Reading a nanobody interface with the ribonuclease P protein

The target is the protein component of ribonuclease P from Alphaproteobacteria, part of the enzyme that trims precursor transfer RNAs. Its modelled binding site is a largely helical surface with neighbouring strands and loops. The binder is a nanobody of 116 residues.

Target sequence: MTEQALKLARITKRPDYLAVAGTRRKWVTPSFILQAMPGEGDSPPRAGFTVSKKVGKAVIRSRARRRLKEACRAILPQYGQAGWTYVLVGRPSSVEYDFVKMQADMKWALAKLHAGADLNSGKPQKTPQKSYKNRGNA

Starting binder: EVQLVESGGGLVQPGRSLTLSCAASGFKLIQWASGWYRQAPGKQRELVAAMDDDDTYYADSVKGRFTISRDNAKNSIYLQMNSLRPEDTALYYCAAFVFSESVIYWGQGTQVTVSS

This is the structural model for those sequences.
Amino acid sequence: MTEQALKLARITKRPDYLAVAGTRRKWVTPSFILQAMPGEGDSPPRAGFTVSKKVGKAVIRSRARRRLKEACRAILPQYGQAGWTYVLVGRPSSVEYDFVKMQADMKWALAKLHAGADLNSGKPQKTPQKSYKNRGNA
Amino acid sequence: EVQLVESGGGLVQPGRSLTLSCAASGFKLIQWASGWYRQAPGKQRELVAAMDDDDTYYADSVKGRFTISRDNAKNSIYLQMNSLRPEDTALYYCAAFVFSESVIYWGQGTQVTVSS
């Protein structure tokens, strides 16, 4: 990538998902949750994707994952930060949510997370936290 | 349903060793990434070590001294802590990222105190 857009890399190791989730830095949108782990340096931003079995059967989860990957490829090269690692968590609406709106939501979520905004003051709530998760995303 | 229960914390002298254990129920560790975080008083929680089937991670501050391992038959993970230092004093949490639910789970924590 030589023209303004950053090269986008992928998370290749499963422990990195634990590392990103443990930062407690996330932003909820209607069609995905964006988690981020700040970093420094010039390495490409990295992205990972996870879709809960609650979203549907394997073919449905694959569609959700593919749509999140494509939105990410469209957005993170220009709006991601070098050295940072991101995880996109699928939601039931990831499967059919308007793709242009998904991209717009991703730009906004990135801006909020990069600014260090209080994650508790994010977008209007879409999904209540599970009781087990009171400590899980800390 | 999902539970992580740590044990093995305590008070030890500098230079000694301690083994932490974490028993998991409600999921199979082999399917997930799991590891250990720690939080010292007044500091942020930090990832100490993590693993799955293929890969292992260690924080730079513990490389060469700490070893994470897993026993899939007992559905447990362990942290062997050697050459302990006072700066290793912290509350240690077992954690697992559950891919089928796309969430992280935490244990209650076990205290490790390294002091003369």

The structures are predictions, and each change in binding reflects a computed assessment of the interface, not a measurement. Residues are numbered sequentially along each chain, without an antibody numbering scheme.

At the start, the binder's CDR1 and CDR2 loops meet the target around Lys13, Arg14 and Pro15, while its framework rests on Leu18, Ala19 and Gly22. CDR3 reaches from the target's helix across to Thr50, Ser52 and Lys53. Each candidate is built from and compared with the reference, meaning the best design so far. All mutations are in the binder.

Problem. Binder Asp52, in CDR2, rests against target Arg14 and Pro15. Does mutating aspartate 52 to threonine give a better predicted binder?

Solution. No, a far poorer one is predicted. The candidate cannot be placed on the target with confidence, so there are no new contacts to read. Threonine branches right next to the backbone, a shape that may fit badly here.

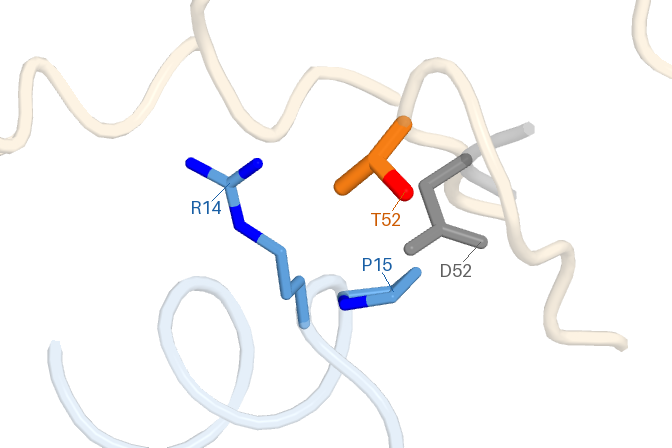
Aspartate 52 to threonine beside target Arg14 and Pro15, with the old side chain gray, the new one orange and target residues blue. Dashes in these pictures mark polar contacts in a single prediction; some don't hold up in repeat predictions, and the text doesn't count them.

Problem. Binder Gln31, in CDR1, hydrogen bonds through its backbone to target Arg14. Does glutamine 31 to serine bring stronger predicted binding?

Solution. Yes, stronger binding is predicted, and Ser31 joins the reference. The backbone bond persists while the binder's pose shifts. The unchanged contact does not explain the gain.

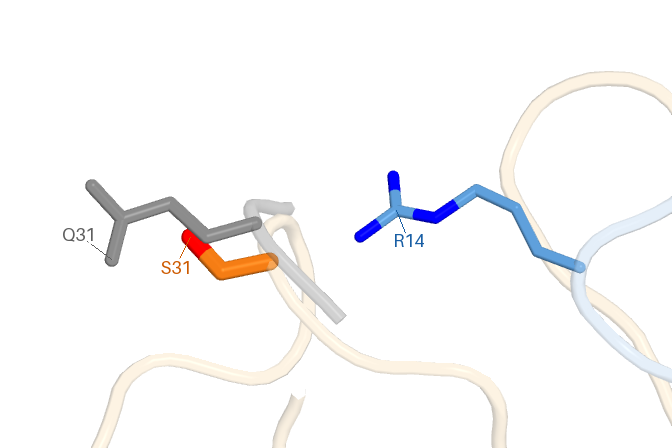
Glutamine 31 to serine, with target Arg14.

Problem. Binder Phe99, in CDR3, lies against target Arg14 and Tyr17. Suppose we change phenylalanine 99 to glutamine. Is the predicted binder poorer?

Solution. Yes, a much poorer binder is predicted, with no reliable pose. A flat aromatic ring can cover both arginine and tyrosine, and a flexible polar amide probably cannot replace that surface.

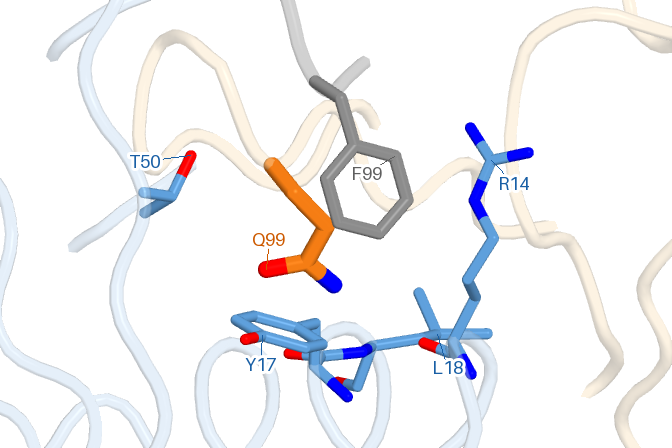
Phenylalanine 99 to glutamine, laid onto the earlier pose, with target Arg14, Tyr17, Leu18 and Thr50.

Problem. In CDR3, Phe99 touches target Arg14 and Tyr17, Ser102 hydrogen bonds to target Thr50 and the Ser52 backbone, and Ile104 touches target Leu18 and Ala21. How would the binder fare with phenylalanine 99 to methionine, serine 102 to valine and isoleucine 104 to leucine?

Solution. It is predicted to fare far worse than the reference. Met99 keeps the old partners and adds target Thr50. Val102 touches target Thr50, Ser52 and Val89 without hydrogen bonding. Leu104 loses target Leu18 and gains a backbone bond to target Ser131. Losing the ring and the hydroxyl may outweigh these additions, though no mutation can be singled out.

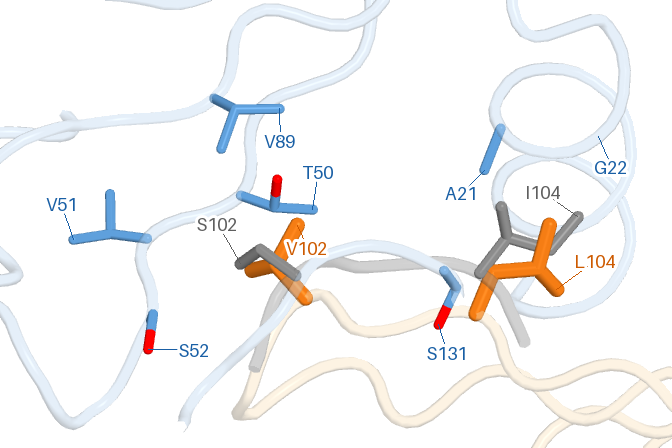
Serine 102 to valine and isoleucine 104 to leucine, with target residues including Ala21, Thr50, Ser52, Val89 and Ser131.

Problem. Binder Phe97, in CDR3, nestles against target Tyr17, Leu18 and Ala21. Is the design improved by phenylalanine 97 to leucine?

Solution. It appears not; predicted binding worsens sharply, and no dependable complex emerges. Leucine is also hydrophobic, so this patch probably needs the ring's size or flatness as well.

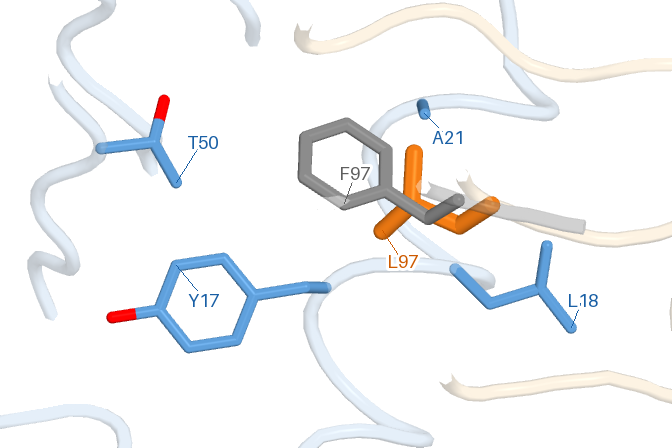
Phenylalanine 97 to leucine, with target Tyr17, Leu18, Ala21 and Thr50.

Problem. Binder Asp55, in CDR2, touches target Lys13. In CDR3, Phe99 meets target Arg14 and Tyr17, and Ser100 shares a backbone hydrogen bond with target Lys53. With aspartate 55 to glutamate, phenylalanine 99 to methionine and serine 100 to aspartate, would predicted binding stay the same?

Solution. No, it is predicted to fall steeply, leaving the pose uncertain. Losing Phe99 is a plausible cause, given the glutamine result, but the other mutations may contribute.

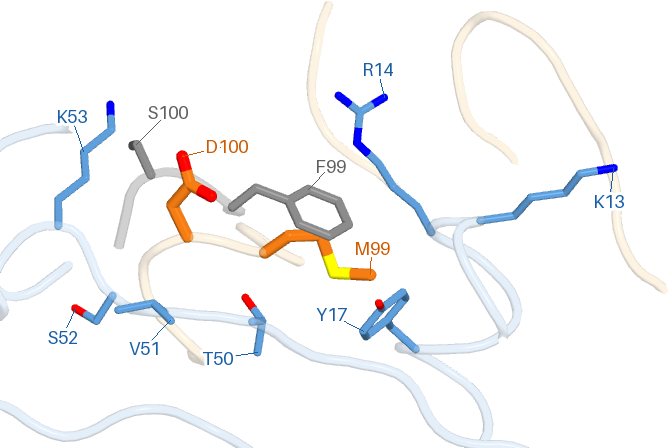
Phenylalanine 99 to methionine and serine 100 to aspartate, with target residues including Arg14, Tyr17, Ser52 and Lys53.

Problem. Binder Phe97 and Phe99 both touch target Tyr17, while Ser102 hydrogen bonds to target Thr50 and Ser52. Do phenylalanine 97 to methionine, phenylalanine 99 to tyrosine and serine 102 to threonine together make a better predicted binder?

Solution. No, a far poorer one is predicted, without a trustworthy placement. Each mutation preserves broad chemical character, which suggests that exact shape matters at one or more of these positions.

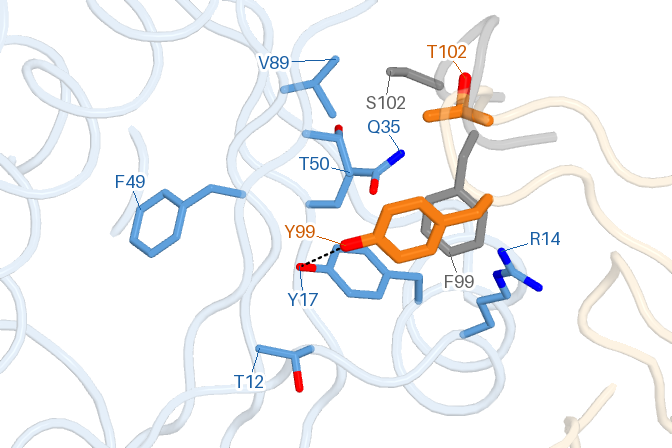
Phenylalanine 99 to tyrosine and serine 102 to threonine, with target residues including Arg14, Tyr17, Thr50 and Val89.

Problem. Binder Tyr57, in CDR2, makes no consistent contact with the target. Does tyrosine 57 to lysine strengthen predicted binding?

Solution. Yes, computed binding is stronger, and Lys57 is carried forward with Ser31. The lysine forms a salt bridge with target Asp16 and touches target Ala19, while binder Ala50 now meets target Pro15. The likely benefit is a long, positive side chain reaching a negative partner.

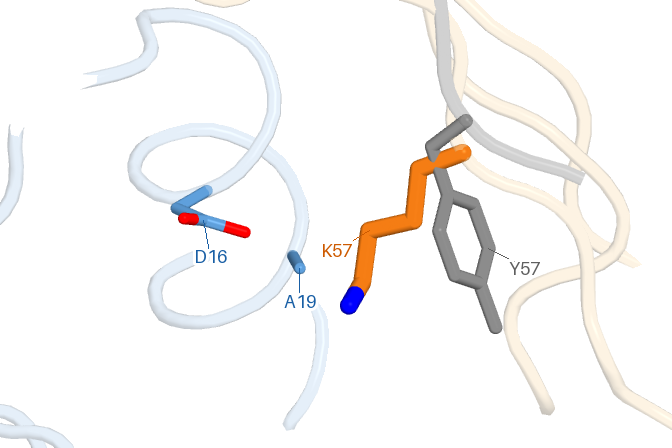
Tyrosine 57 to lysine, with target Asp16 and Ala19.

Problem. Binder Phe97 still covers target Tyr17, Leu18 and Ala21. Suppose phenylalanine 97 to leucine is made with Lys57 present. Does predicted binding suffer?

Solution. Yes, it is predicted to be far weaker. Leu97 reaches target Tyr17 and Leu18 but not Ala21. The pose shifts, and binder Ser102 loses its packing against target Thr50 and its bond to the Ser52 backbone. The ring may therefore help position the rest of CDR3.

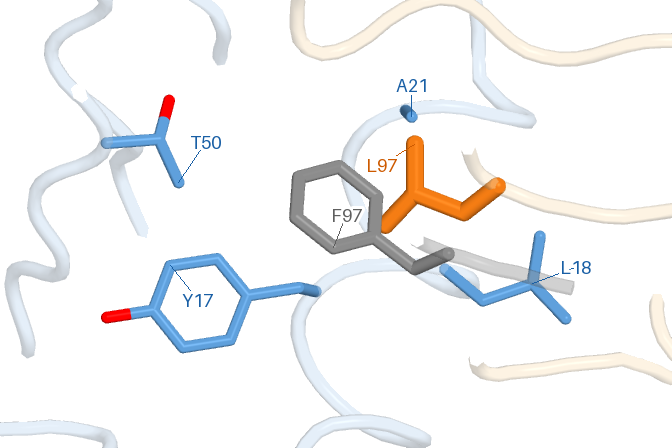
Phenylalanine 97 to leucine, beside target Tyr17, Leu18, Ala21 and Thr50.

Problem. In this reference, binder Ser102 hydrogen bonds to target Thr50 and to the backbone of Val51 and Ser52. How would serine 102 to threonine fare alone?

Solution. It is expected to do far worse than the reference. Thr102 touches target Thr50, Val51, Ser52 and Val89, but the hydrogen bonds vanish. The added methyl group probably keeps the hydroxyl from lining up with its partners.

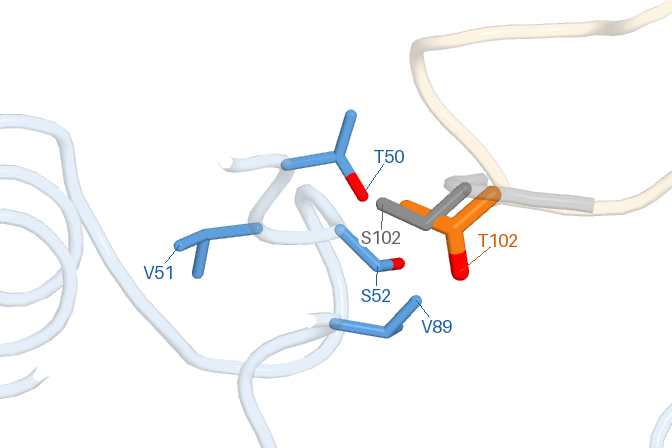
Serine 102 to threonine, with target Thr50, Val51, Ser52 and Val89.

Problem. Binder Ala50 touches target Pro15, Asp52 touches target Arg14 and Pro15, and Phe99 touches target Arg14 and Tyr17. Is the design improved by alanine 50 to isoleucine, aspartate 52 to tyrosine and phenylalanine 99 to methionine?

Solution. It appears not; modelled binding is much worse, with no convincing pose. The missing Phe99 ring is again a suspect, although its effect cannot be separated from the added bulk in CDR2.

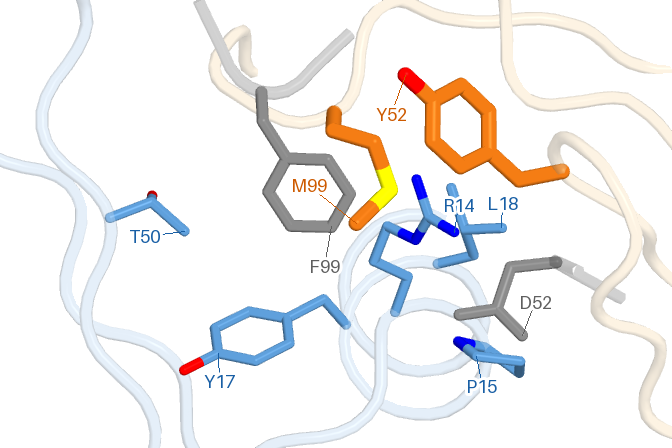
Phenylalanine 99 to methionine and aspartate 52 to tyrosine, with target Arg14, Pro15, Tyr17, Leu18 and Thr50.

Problem. Binder Ser31 bonds through its backbone to target Arg14. If serine 31 to arginine were the only difference, would predicted binding remain the same?

Solution. Yes, it is predicted to be about the same, so Ser31 stays. Arg31 keeps the backbone bond, and its positive charge presumably stays clear of the target's arginine.

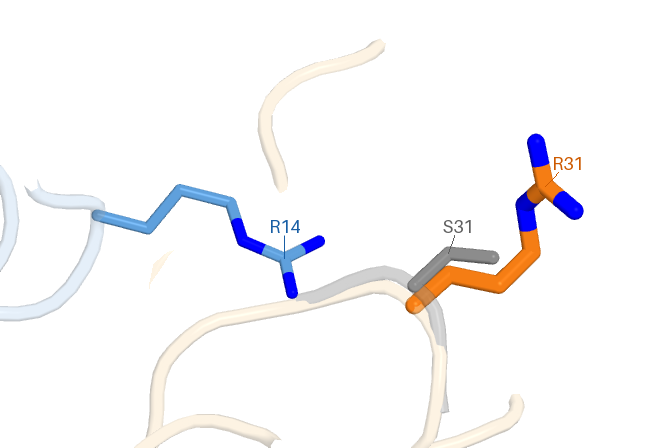
Serine 31 to arginine, with target Arg14.

Problem. Consider the opposite charge at that same backbone contact with target Arg14. Does serine 31 to glutamate give a better predicted binder?

Solution. No, the two are predicted to be on par, and the reference stands. The backbone bond remains, no salt bridge appears, and binder Ala33 loses contact with target Arg14. Charge seems to matter little at position 31.

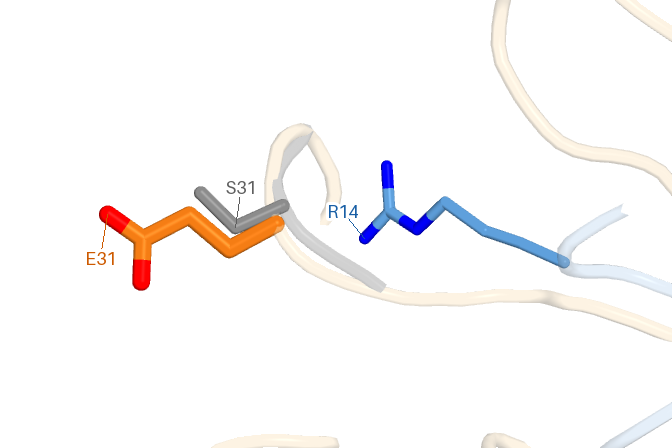
Serine 31 to glutamate beside target Arg14, with the old binder laid onto the new pose.

Problem. Binder Asp52 sits against target Arg14 and Pro15. Does aspartate 52 to glycine bring stronger predicted binding?

Solution. No, predicted binding roughly matches the reference, which keeps Asp52. Gly52 only grazes those residues, and binder Asp55 loses a salt bridge with target Lys13. The aspartate seems dispensable, so threonine's earlier penalty may reflect its own shape, although the reference has since changed.

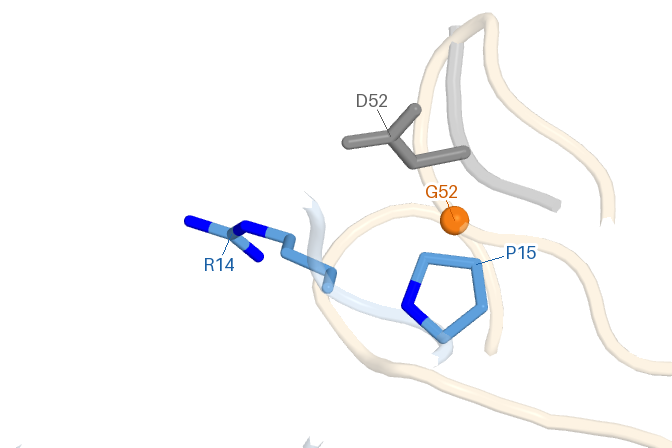
Aspartate 52 to glycine, with target Arg14 and Pro15.

Problem. Binder Gly35, in CDR1, just brushes target Leu18. Suppose we change glycine 35 to aspartate. Is the predicted binder poorer?

Solution. Yes, it is predicted to be far poorer, and its placement becomes unreliable. A charged side chain probably finds neither room nor a polar partner beside the target's leucine.

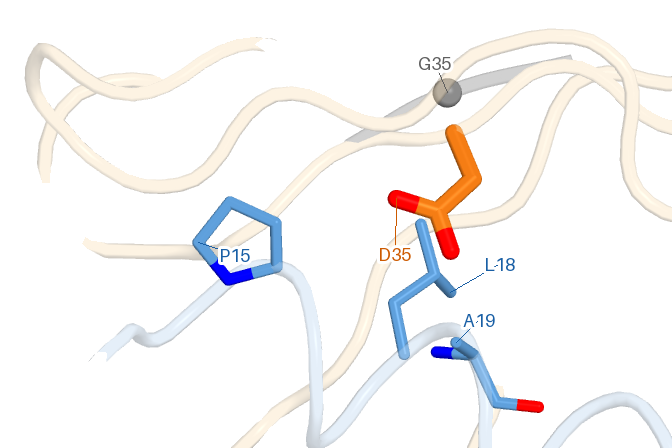
Glycine 35 to aspartate, laid onto the earlier pose, with target Pro15, Leu18 and Ala19.

Problem. In CDR1, Trp32 lightly touches target Arg14 and Ser34 grazes target Leu18, while Asp53 in CDR2 has no lasting target contact. How would the binder fare with tryptophan 32 to proline, serine 34 to methionine and aspartate 53 to glutamine?

Solution. It is predicted to fare better, and all three mutations enter the reference. The pose shifts, yet Pro32 and Gln53 make no steady target contact and Met34 still only grazes Leu18. The contacts do not explain the gain. Altered loop shape is one possibility, and no single mutation can take the credit.

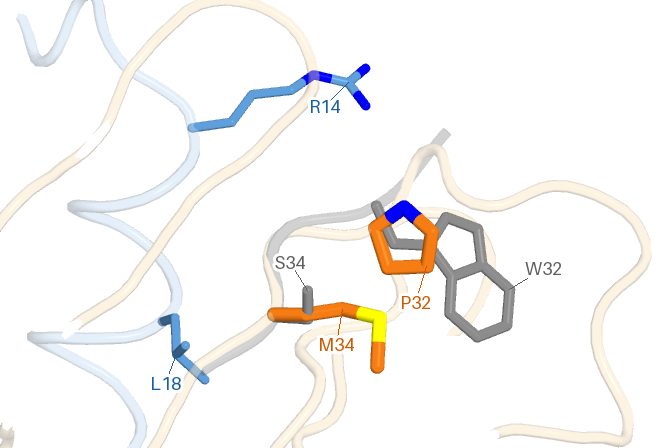
Serine 34 to methionine and tryptophan 32 to proline, with target Arg14 and Leu18.

Problem. Binder Asp52 still touches target Arg14 and Pro15. If aspartate 52 to tyrosine were the only difference, would predicted binding remain the same?

Solution. Yes, it is predicted to stay about level, and Asp52 is retained. Tyr52 meets the same partners in a shifted pose. Binder Lys57 gains contact with target Ala19, while binder Ser31 and Ala33 lose their interactions with target Arg14. These changes may offset each other.

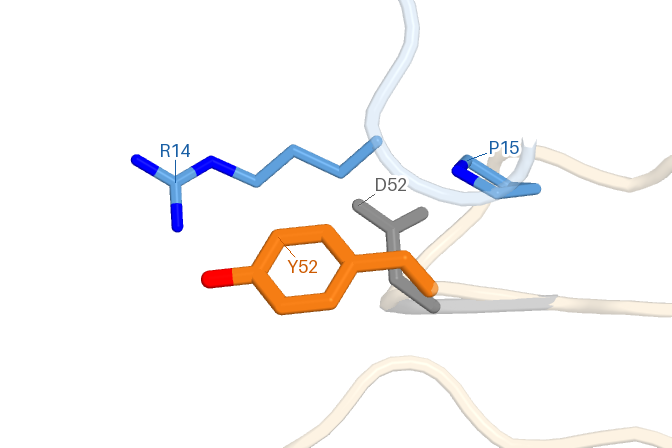
Aspartate 52 to tyrosine beside target Arg14 and Pro15, with the old binder laid onto the new pose.

Problem. Binder Phe99 spans target Arg14 and Tyr17. Does phenylalanine 99 to valine make a better predicted binder?

Solution. No, a far poorer one is predicted. Val99 keeps target Arg14 but loses Tyr17, and the pose shifts, bringing binder Ala33 against target Pro15 and Leu18. Valine is hydrophobic but probably too short to stand in for the ring.

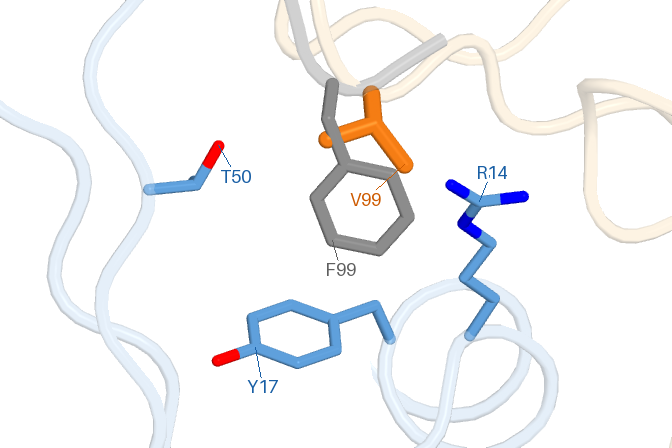
Phenylalanine 99 to valine, with target Arg14, Tyr17 and Thr50.

The best design overall carries glutamine 31 to serine, tryptophan 32 to proline, serine 34 to methionine, aspartate 53 to glutamine and tyrosine 57 to lysine. It is predicted to bind far better than the start, and its interface is modelled with confidence.

Final binder: EVQLVESGGGLVQPGRSLTLSCAASGFKLISPAMGWYRQAPGKQRELVAAMDQDDTKYADSVKGRFTISRDNAKNSIYLQMNSLRPEDTALYYCAAFVFSESVIYWGQGTQVTVSS

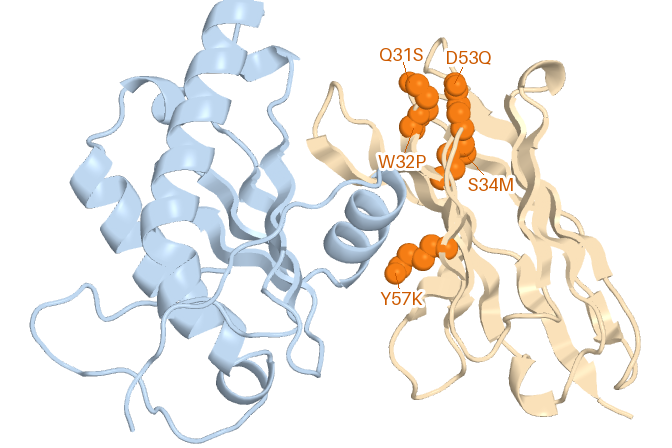
The final complex, with the target pale blue, the binder pale orange and side chains that differ from the start as orange spheres.

Against this target, the predictions favor a closely fitted CDR3. Binder Phe97 covers target Tyr17, Leu18 and Ala21, Phe99 spans target Arg14 and Tyr17, and the small Ser102 hydrogen bonds to target Thr50 and the Ser52 backbone. They also favor lysine at binder position 57, opposite target Asp16. The binder's Tyr37, Leu47, Ile104 and Trp106 extend the contact along the helix, while Asp55 and Ser100 meet target Lys13 and Lys53 respectively, although none of these is tested alone.

There is more latitude at binder position 31, where serine, arginine and glutamate fare alike and serine outranks glutamine, and at position 52, which accepts glycine or tyrosine. Pro32, Met34 and Gln53 are favored as a set. The predictions argue against smaller or polar replacements for either phenylalanine, threonine at 52, branching at 102, and aspartate in place of Gly35.